# Editing a minibinder against an Aeromonas DUF4435 domain-containing protein

Target sequence: MNSLSYSMEAQNILNLFYNTNYVVYVEGKDDIPFWENLFCKFTTLMVEIQDVGSCNELNKYIDRIISGELSSVIVACDSDFTLFEQYKSHPKIIRTFGHSIENTLISEQTITKVIQSLGRIPNKNVPKEDILNWLNHIDSSTYKLTMLEIFNYVNKCGLSILGDNCSKLTVSRTSPTLCPEKIDALLDSFNINIDSDFQTKTNHILHSKNMRLFNYLRGHFLFSATLKFITSEVRKYDGKISLSKDALFTALLLAFETSLNSSHNEFQYYRSCFEQIEPINQCA

Starting binder: SEEAKQQRIREIKQAYEFAQNKVAKRFREIVSSKRSPAITRRELRKLRNRAKQFERNFPRLLREAESS

Co-folded model of the target and the binder:
């Protein structure tokens, strides 16, 4: 790799070579369509969105935006658990409402649309109450684990609590239902008592932002569970269907694009984020 | 001032070099990826169009800096 020492001023000009108001950096390629959708929905800005490949590289851009060294650059990224510690906000650093992109993509509305499309059934035949019950089941089943995840993050305990795949915690490999006994065993394995003051403080932060702890369930875990649920539901109509992760992500993204309106509970959050971005002068 | 103008010109040249290095890096990634010929041709066409965009913008930005 060439040792390239480019000035911040040179990096601030790159948008002009792209004929855009900003260059937007995201962590990975899969993030690009999600953020492009939001920029198109909430702004008239011309943007060039590029992945940087790692969280560490993205954090370097974040630091330079906060310091004021970069002014023609935006970072768009997952929140992770940063809400629960003092972090520096900045208009050009946009974070997801919940833990990650998956948390925004997955809702009763998007699950309904994906099941409707894959099952090829009328909307009235989609079991919306079963979807809501399942989401409530995931929420309640993972509540203590998510609280422990936040505790682990804030106190820098260095634990690995939830992975990306829910299968270790489901009743069976193909089931979308979380097993209470496996969840209790996992919780017990950490031998950690989270004091009531921490839980109260965490809930106050969430309530002040009109958020639920469920919004901070690890996104890849939620996505894995959603894949099992949707596959199980669609197989009721097409018994041999196989749904890949990539197909589900694409389907959820399309469903989200048509579901994001003023009745969506995250609409005002993202609108307010994007309203803070000033257009900058560009040479076309 | 003349000093500010010359500094801006240097910045434009540095940004162009950085953009050219990104094109070269992407080229190596595409040719080493072992993807199908159809995918490779599509990605190389997109990269060529990006390179042409940079080549058009460079003299334009220099002219604008000279005239400021």
């Amino acid at each position: 790799m060439n040792s390239l020492s480019y000035s911040m001023e040179a990096q601030n000009i790159l948008n002009l070579f792209y004929n855009t108001n900003y260059v937007v950096y995201v962590e990975g390629k899969d993030d690009i369509p999600f953020w492009e959708n939001l920029f198109c929905k909430f702004t008239t800005l011309m943007v060039e969105i590029q992945d940087v490949g790692s969280c560490n590289e993205l954090n370097k851009y974040i630091d330079r935006i906060i310091s004021g060294e970069l002014s023609s650059v935006i970072v768009a990224c997952d929140s992770d658990f940063t809400l629960f510690e003092q972090y520096k906000s900045h208009p050009k650093i946009i974070r997801t409402f919940g833990h990650s992109i998956e948390n925004t993509l997955i809702s009763e509305q998007t699950i309904t649309k994906v099941i409707q499309s894959l099952g090829r059934i009328p909307n009235k035949n989609v079991p919306k109450e079963d979807i809501l019950n399942w989401l409530n089941h995931i929420d309640s089943s993972t509540y203590k684990l998510t609280m422990l995840e936040i505790f682990n993050y804030v106190n820098k305990c260095g634990l690995s609590i939830l992975g990306d795949n829910c299968s270790k915690l489901t009743v069976s490999r193909t089931s979308p239902t979380l097993c209470p006994e496996k969840i209790d065993a996992l919780l017990d394995s950490f031998n950690i008592n989270i004091d009531s003051d921490f839980q109260t403080k965490t809930n106050h932060i969430l309530h002040s932002k009109n958020m639920r702890l469920f919004n901070y369930l690890r996104g890849h875990f939620l996505f894995s569970a959603t894949l099992k649920f949707i596959t199980s539901e669609v197989r009721k109509y097409d018994g041999k269907i196989s749904l890949s992760k990539d197909a589900l992500f694409t389907a959820l993204l399309l469903a989200f694009e048509t579901s994001l309106n003023s009745s969506h509970n995250e609409f005002q959050y993202y609108r307010s984020c994007f309203e803070q971005i000033e257009p900058i002068n560009q040479c076309a | 001032s003349e000093e500010a103008k010359q500094q801006r010109i240097r910045e434009i040249k540095q940004a162009y070099e950085f953009a050219q290095n990104k094109v070269a890096k992407r080229f190596r990634e595409i040719v080493s990826s072992k993807r199908s010929p159809a995918i490779t041709r599509r990605e190389l066409r997109k990269l060529r169009n990006r390179a042409k965009q940079f080549e058009r913008n460079f003299p334009r930005l220099l002219r604008e800096a000279e005239s400021s």

Every structure and outcome here comes from computational prediction, and none has been measured.

## Step 1: F54H

What does F54H do in the binder's second helix? The modelled interface deteriorates sharply. F54 rests against the target's F17 and Y18, while the histidine variant cannot be placed reliably. A polar ring probably suits this aromatic patch poorly.

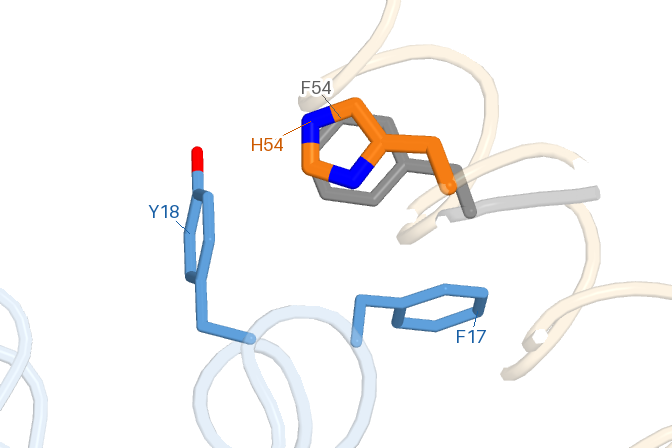
F54H beside target F17 and Y18, with the old side chain gray, the new one orange and target residues blue. Each close-up shows one of several predicted models, with close polar atoms joined by dashes; only those that persist from model to model count as bonds in the text.

## Step 2: R8A

How does R8A, in the first helix, fare? It scores far below the incumbent, still the starting design, and its binding position is uncertain. R8 only grazes target I13 and L16, so its contacts hardly explain so large a loss.

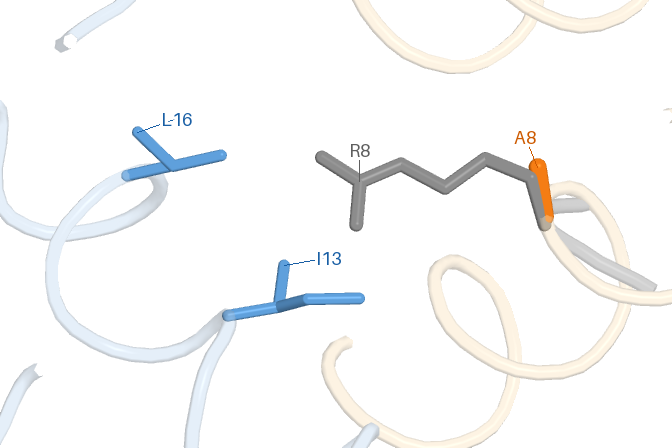
R8A, overlaid on the earlier pose, with target I13 and L16.

## Step 3: R60H

What follows from R60H in the second helix? Predicted affinity decreases, and no dependable pose emerges. R60 merely brushes target L16 and N19. Histidine may lack the reach of arginine, though such faint contacts leave the cause unclear.

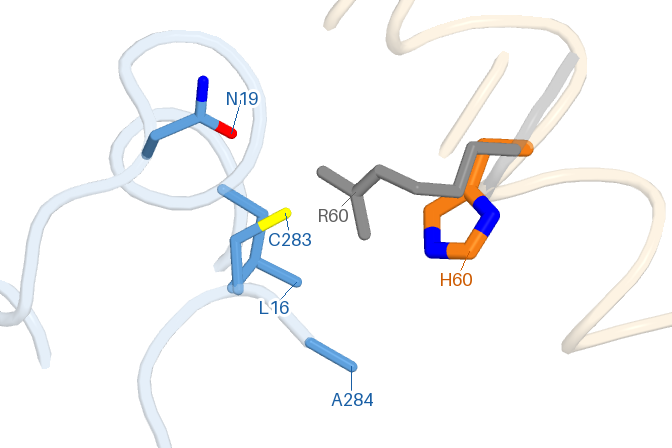
R60H near target L16 and N19.

## Step 4: F54W

How does a larger ring, F54W, compare? It is predicted to be severely damaging. The fit of F54 against target F17 and Y18 gives way to an uncertain pose, perhaps because tryptophan is too bulky for the space.

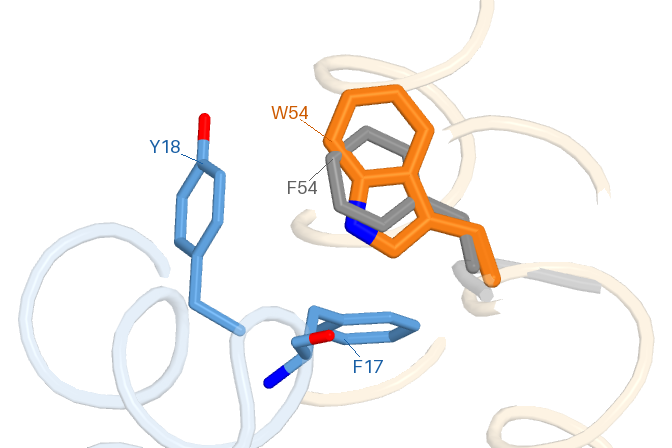
F54W, overlaid on the earlier pose, with target F17 and Y18.

## Step 5: L61T

What happens with L61T, late in the second helix? The calculation strongly disfavors it. L61 lies against target L16 and F17, whereas the variant has no trustworthy placement. Shorter and more polar, threonine would probably cover these greasy side chains poorly.

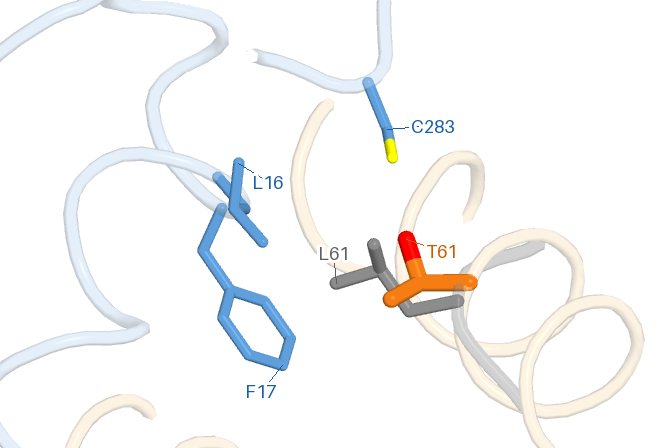
L61T, overlaid on the earlier pose, with target L16 and F17.

## Step 6: A15E

What is the effect of A15E in the first helix? Predicted affinity decreases steeply. A15 nestles among target A10, I13 and F17, and with glutamate the model cannot settle on a pose. A larger, charged side chain likely crowds this nonpolar spot.

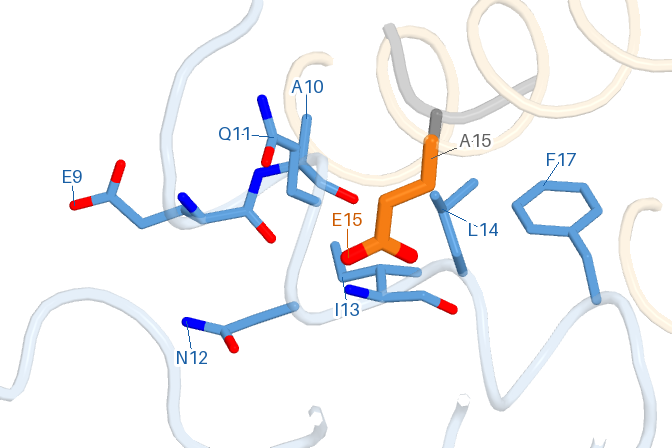
A15E, overlaid on the earlier pose, with target A10, I13 and F17.

## Step 7: N57F

Where does N57F leave the design? It scores far below the incumbent, with its docking in doubt. In the second helix, N57 leans on target F17 and hydrogen bonds to that residue's backbone and to target N19. A phenyl ring cannot make those bonds, which may account for the drop.

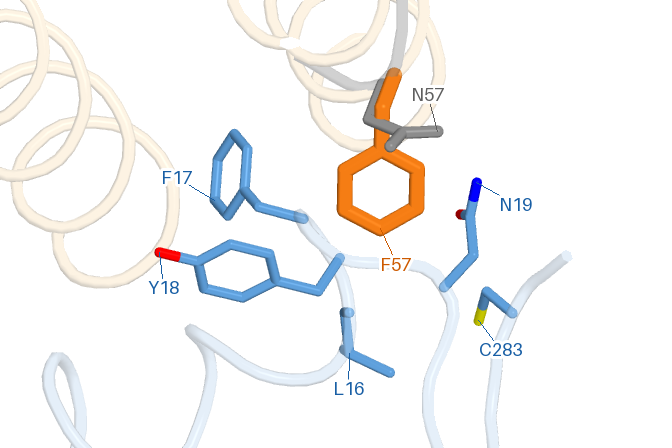
N57F, overlaid on the earlier pose, with target F17 and N19.

## Step 8: E17M

How does the first helix take E17M? The edit is predicted to be tolerated, with no clear gain, so the incumbent stays. E17 touches target Y6, but methionine finds no lasting partner, and binder N21 loses its hydrogen bond to Y6. Why these losses cost so little is unclear.

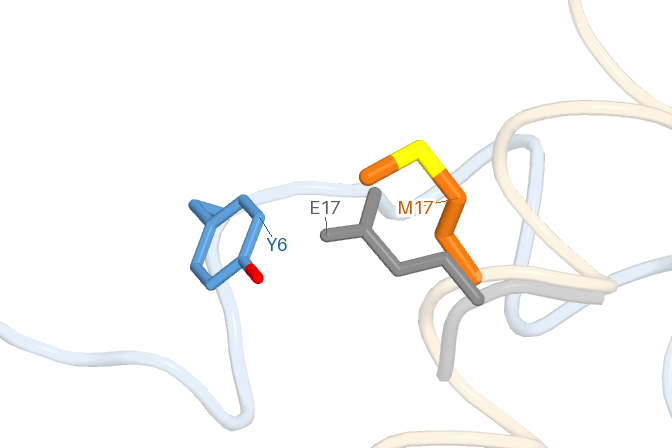
E17M beside target Y6.

## Step 9: R8L

What does R8L change? Predicted affinity is about level, and the edit is not kept. Arginine's light touch on target I13 and L16 disappears, and leucine makes no persistent contact. The charge therefore seems dispensable; the nonpolar bulk that both have over alanine may matter more.

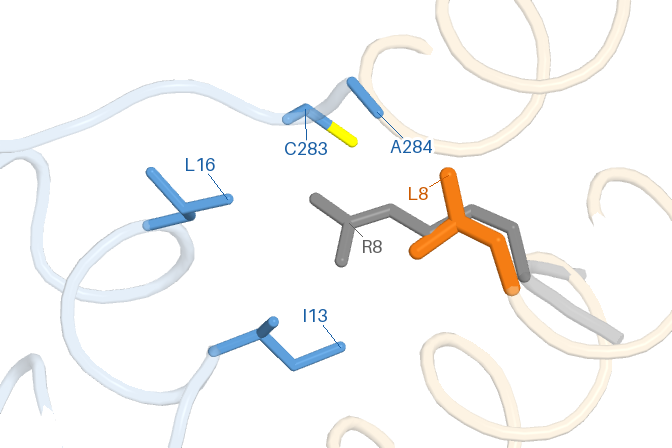
R8L near target I13 and L16.

## Step 10: F54E

What comes of an acidic side chain, F54E? The modelled interface deteriorates badly. F54 covers target F17 and Y18, while the glutamate variant lacks a convincing pose. Burying a charge against those rings is probably costly.

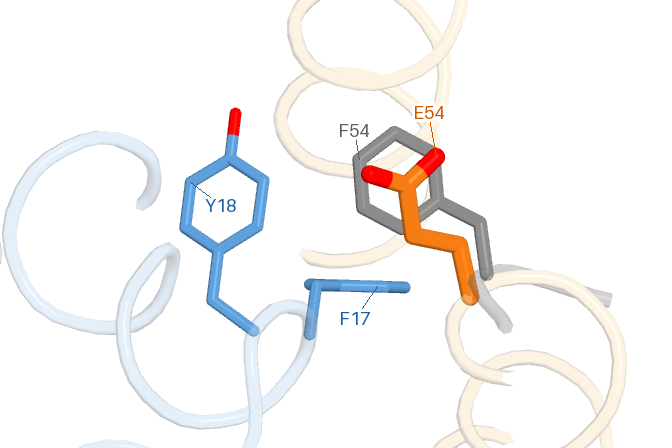
F54E beside target F17 and Y18.

## Step 11: F54I

And what of a branched side chain, F54I? It is predicted to be advantageous and becomes the incumbent. Isoleucine keeps the packing against target F17 and Y18. Binder F18 now meets target Q11, binder K22 hydrogen bonds to target Y25, and binder R50 touches target Q50, although binder N57 loses its bond to target N19.

Set against histidine, tryptophan and glutamate, this suggests that the site prefers a fully nonpolar side chain of moderate size.

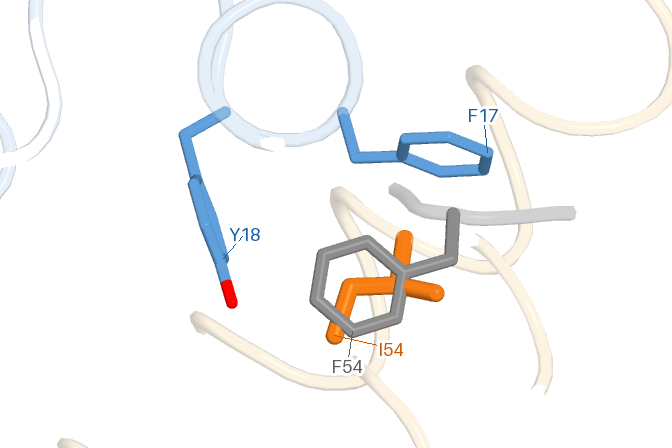
F54I beside target F17 and Y18.

## Step 12: L61P

How does L61P fare on the new incumbent? It is predicted to be highly damaging, leaving the pose unresolved. Proline removes the leucine that covers target L16 and F17, and may also distort the helix. As with threonine, lost nonpolar coverage is a plausible cause.

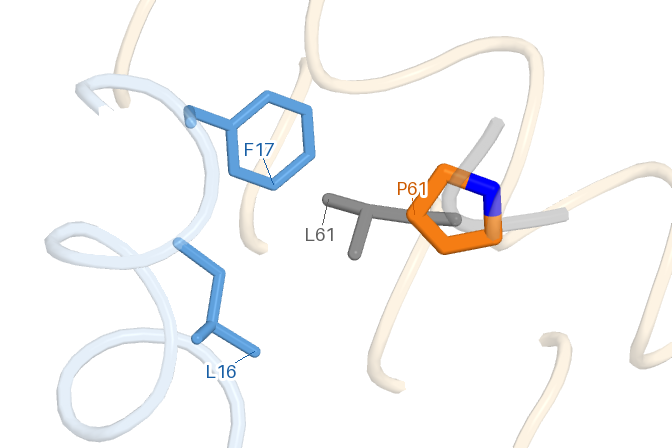
L61P, overlaid on the earlier pose, with target L16 and F17.

## Step 13: E17D

What does shortening an acid, E17D, do? Predicted affinity increases, and the edit is carried forward. Glutamate simply rests on target Y6, while aspartate both rests on it and hydrogen bonds to it. The shorter chain seems to place its carboxylate better, offering a bond that neither glutamate nor methionine makes here.

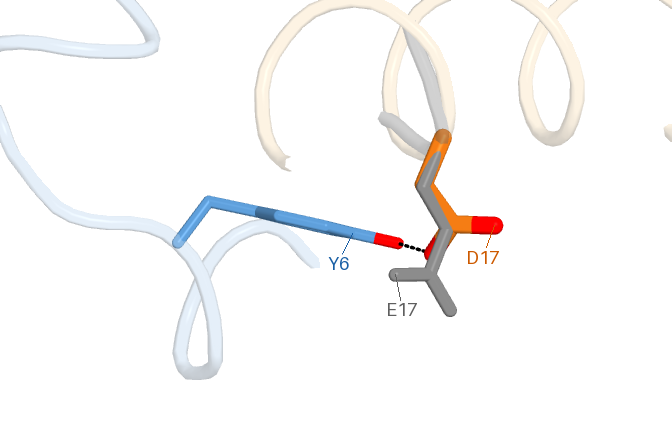
E17D beside target Y6.

## Step 14: F18H

What is the result of F18H in the first helix? It scores far below the incumbent. F18 contacts target S3, Y6, Q11 and L14, and histidine retains all but Q11. Binder K22 loses its hydrogen bonds to target Y25 and Q50, and binder R50 parts from target Q50, though binder N57 regains target N19. A polar ring beside target L14 may unsettle the surrounding contacts.

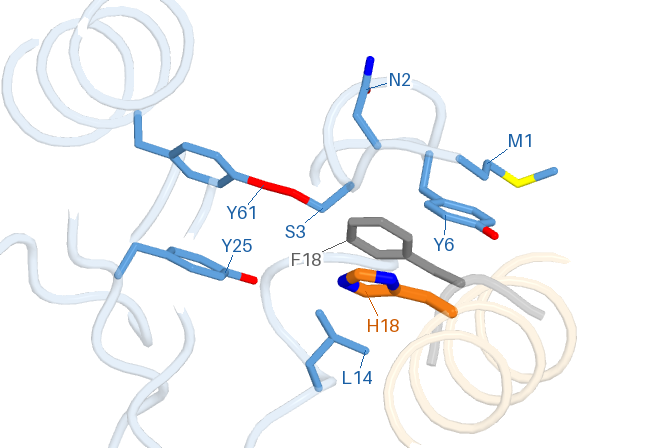
F18H among target S3, Y6, L14 and Y25.

## Step 15: R8N

How does R8N compare? The calculation disfavors it heavily. R8 skims target I13 and L16, and asparagine holds no stable contact. Neither does the tolerated leucine, so contacts alone cannot explain the result. Across the variants, a longer hydrocarbon portion appears helpful, perhaps by supporting the binder's own helix.

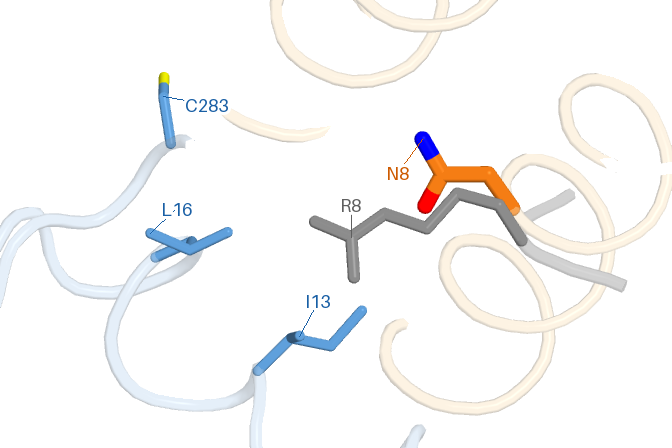
R8N near target I13 and L16.

## Step 16: F18L

What happens with F18L? The modelled interface improves, making this the incumbent. Leucine preserves the contacts with target S3, Y6, Q11 and L14. Binder R8 now settles on target I13, binder K22 meets target L14, and binder N57 bonds to target N19 again. Binder Q14 loses a hydrogen bond to the backbone of target S7, and binder R50 leaves target Q50.

Leucine is smaller than phenylalanine and, unlike histidine, nonpolar, which may let the helix sit more snugly.

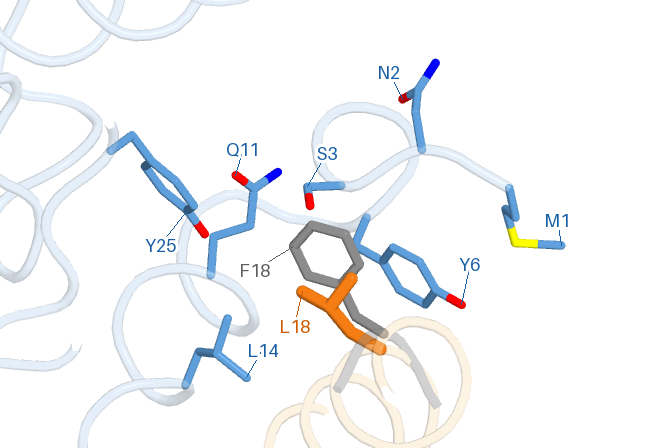
F18L among target S3, Y6, Q11 and L14.

## Step 17: E11F

What does E11F do in the first helix? It scores above the incumbent and is kept. E11 presses against target E9, bringing negative charges together. Phenylalanine lies against both S7 and E9 of the target, and binder R60 gains a hydrogen bond to the backbone of target L16. Relief of repulsion and added packing could both contribute; this edit cannot separate them.

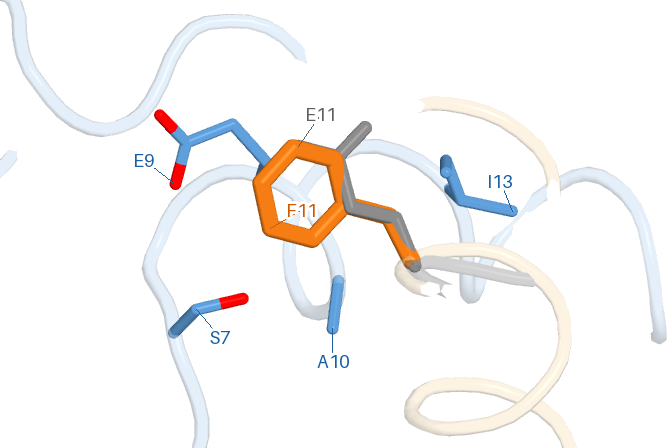
E11F beside target S7 and E9.

## The resulting design

The best design carries E11F/E17D/F18L/F54I. It scores far above the start, and its interface is predicted with confidence.

Final binder: SEEAKQQRIRFIKQAYDLAQNKVAKRFREIVSSKRSPAITRRELRKLRNRAKQIERNFPRLLREAESS

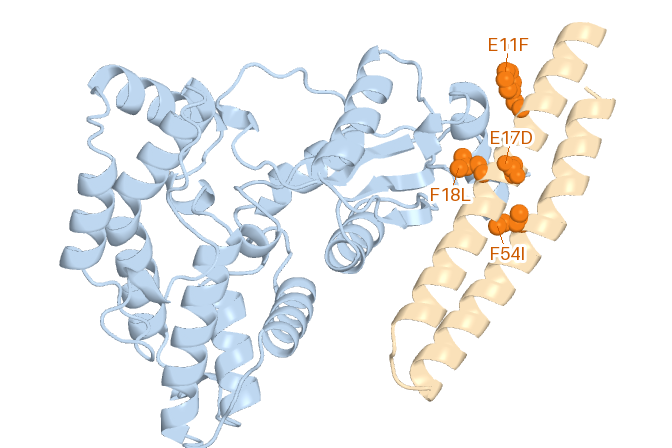
The whole final complex, with the target pale blue, the binder pale orange and side chains that differ from the start as orange spheres.

## What this target wants from a binder

The predictions favor nonpolar coverage of the target's helical patch from A10 to Y18. Target F17 is central, surrounded by binder A15, Y16, I54, N57, F58 and L61, while binder I12 covers target I13. On the binder, they favor a small residue at 15, leucine at 61, and aliphatic side chains over rings at 18 and 54.

Around this core, they favor aspartate at binder position 17 to bond with target Y6, asparagine at 57 for the target's F17 backbone and N19, and phenylalanine over glutamate at 11, beside target E9. Arginine is worth retaining at 60, and arginine or leucine suits 8. The modelled salt bridges from binder R50 to target E48 and from binder E29 to target K29 remain untested by edits.

The calculations advise against polar or charged replacements at binder positions 15, 18 and 54, tryptophan at 54, phenylalanine at 57, and threonine or proline at 61. They also disfavor alanine or asparagine at 8 and histidine at 60, where the original contacts look faint but predicted affinity still depends on the side chain.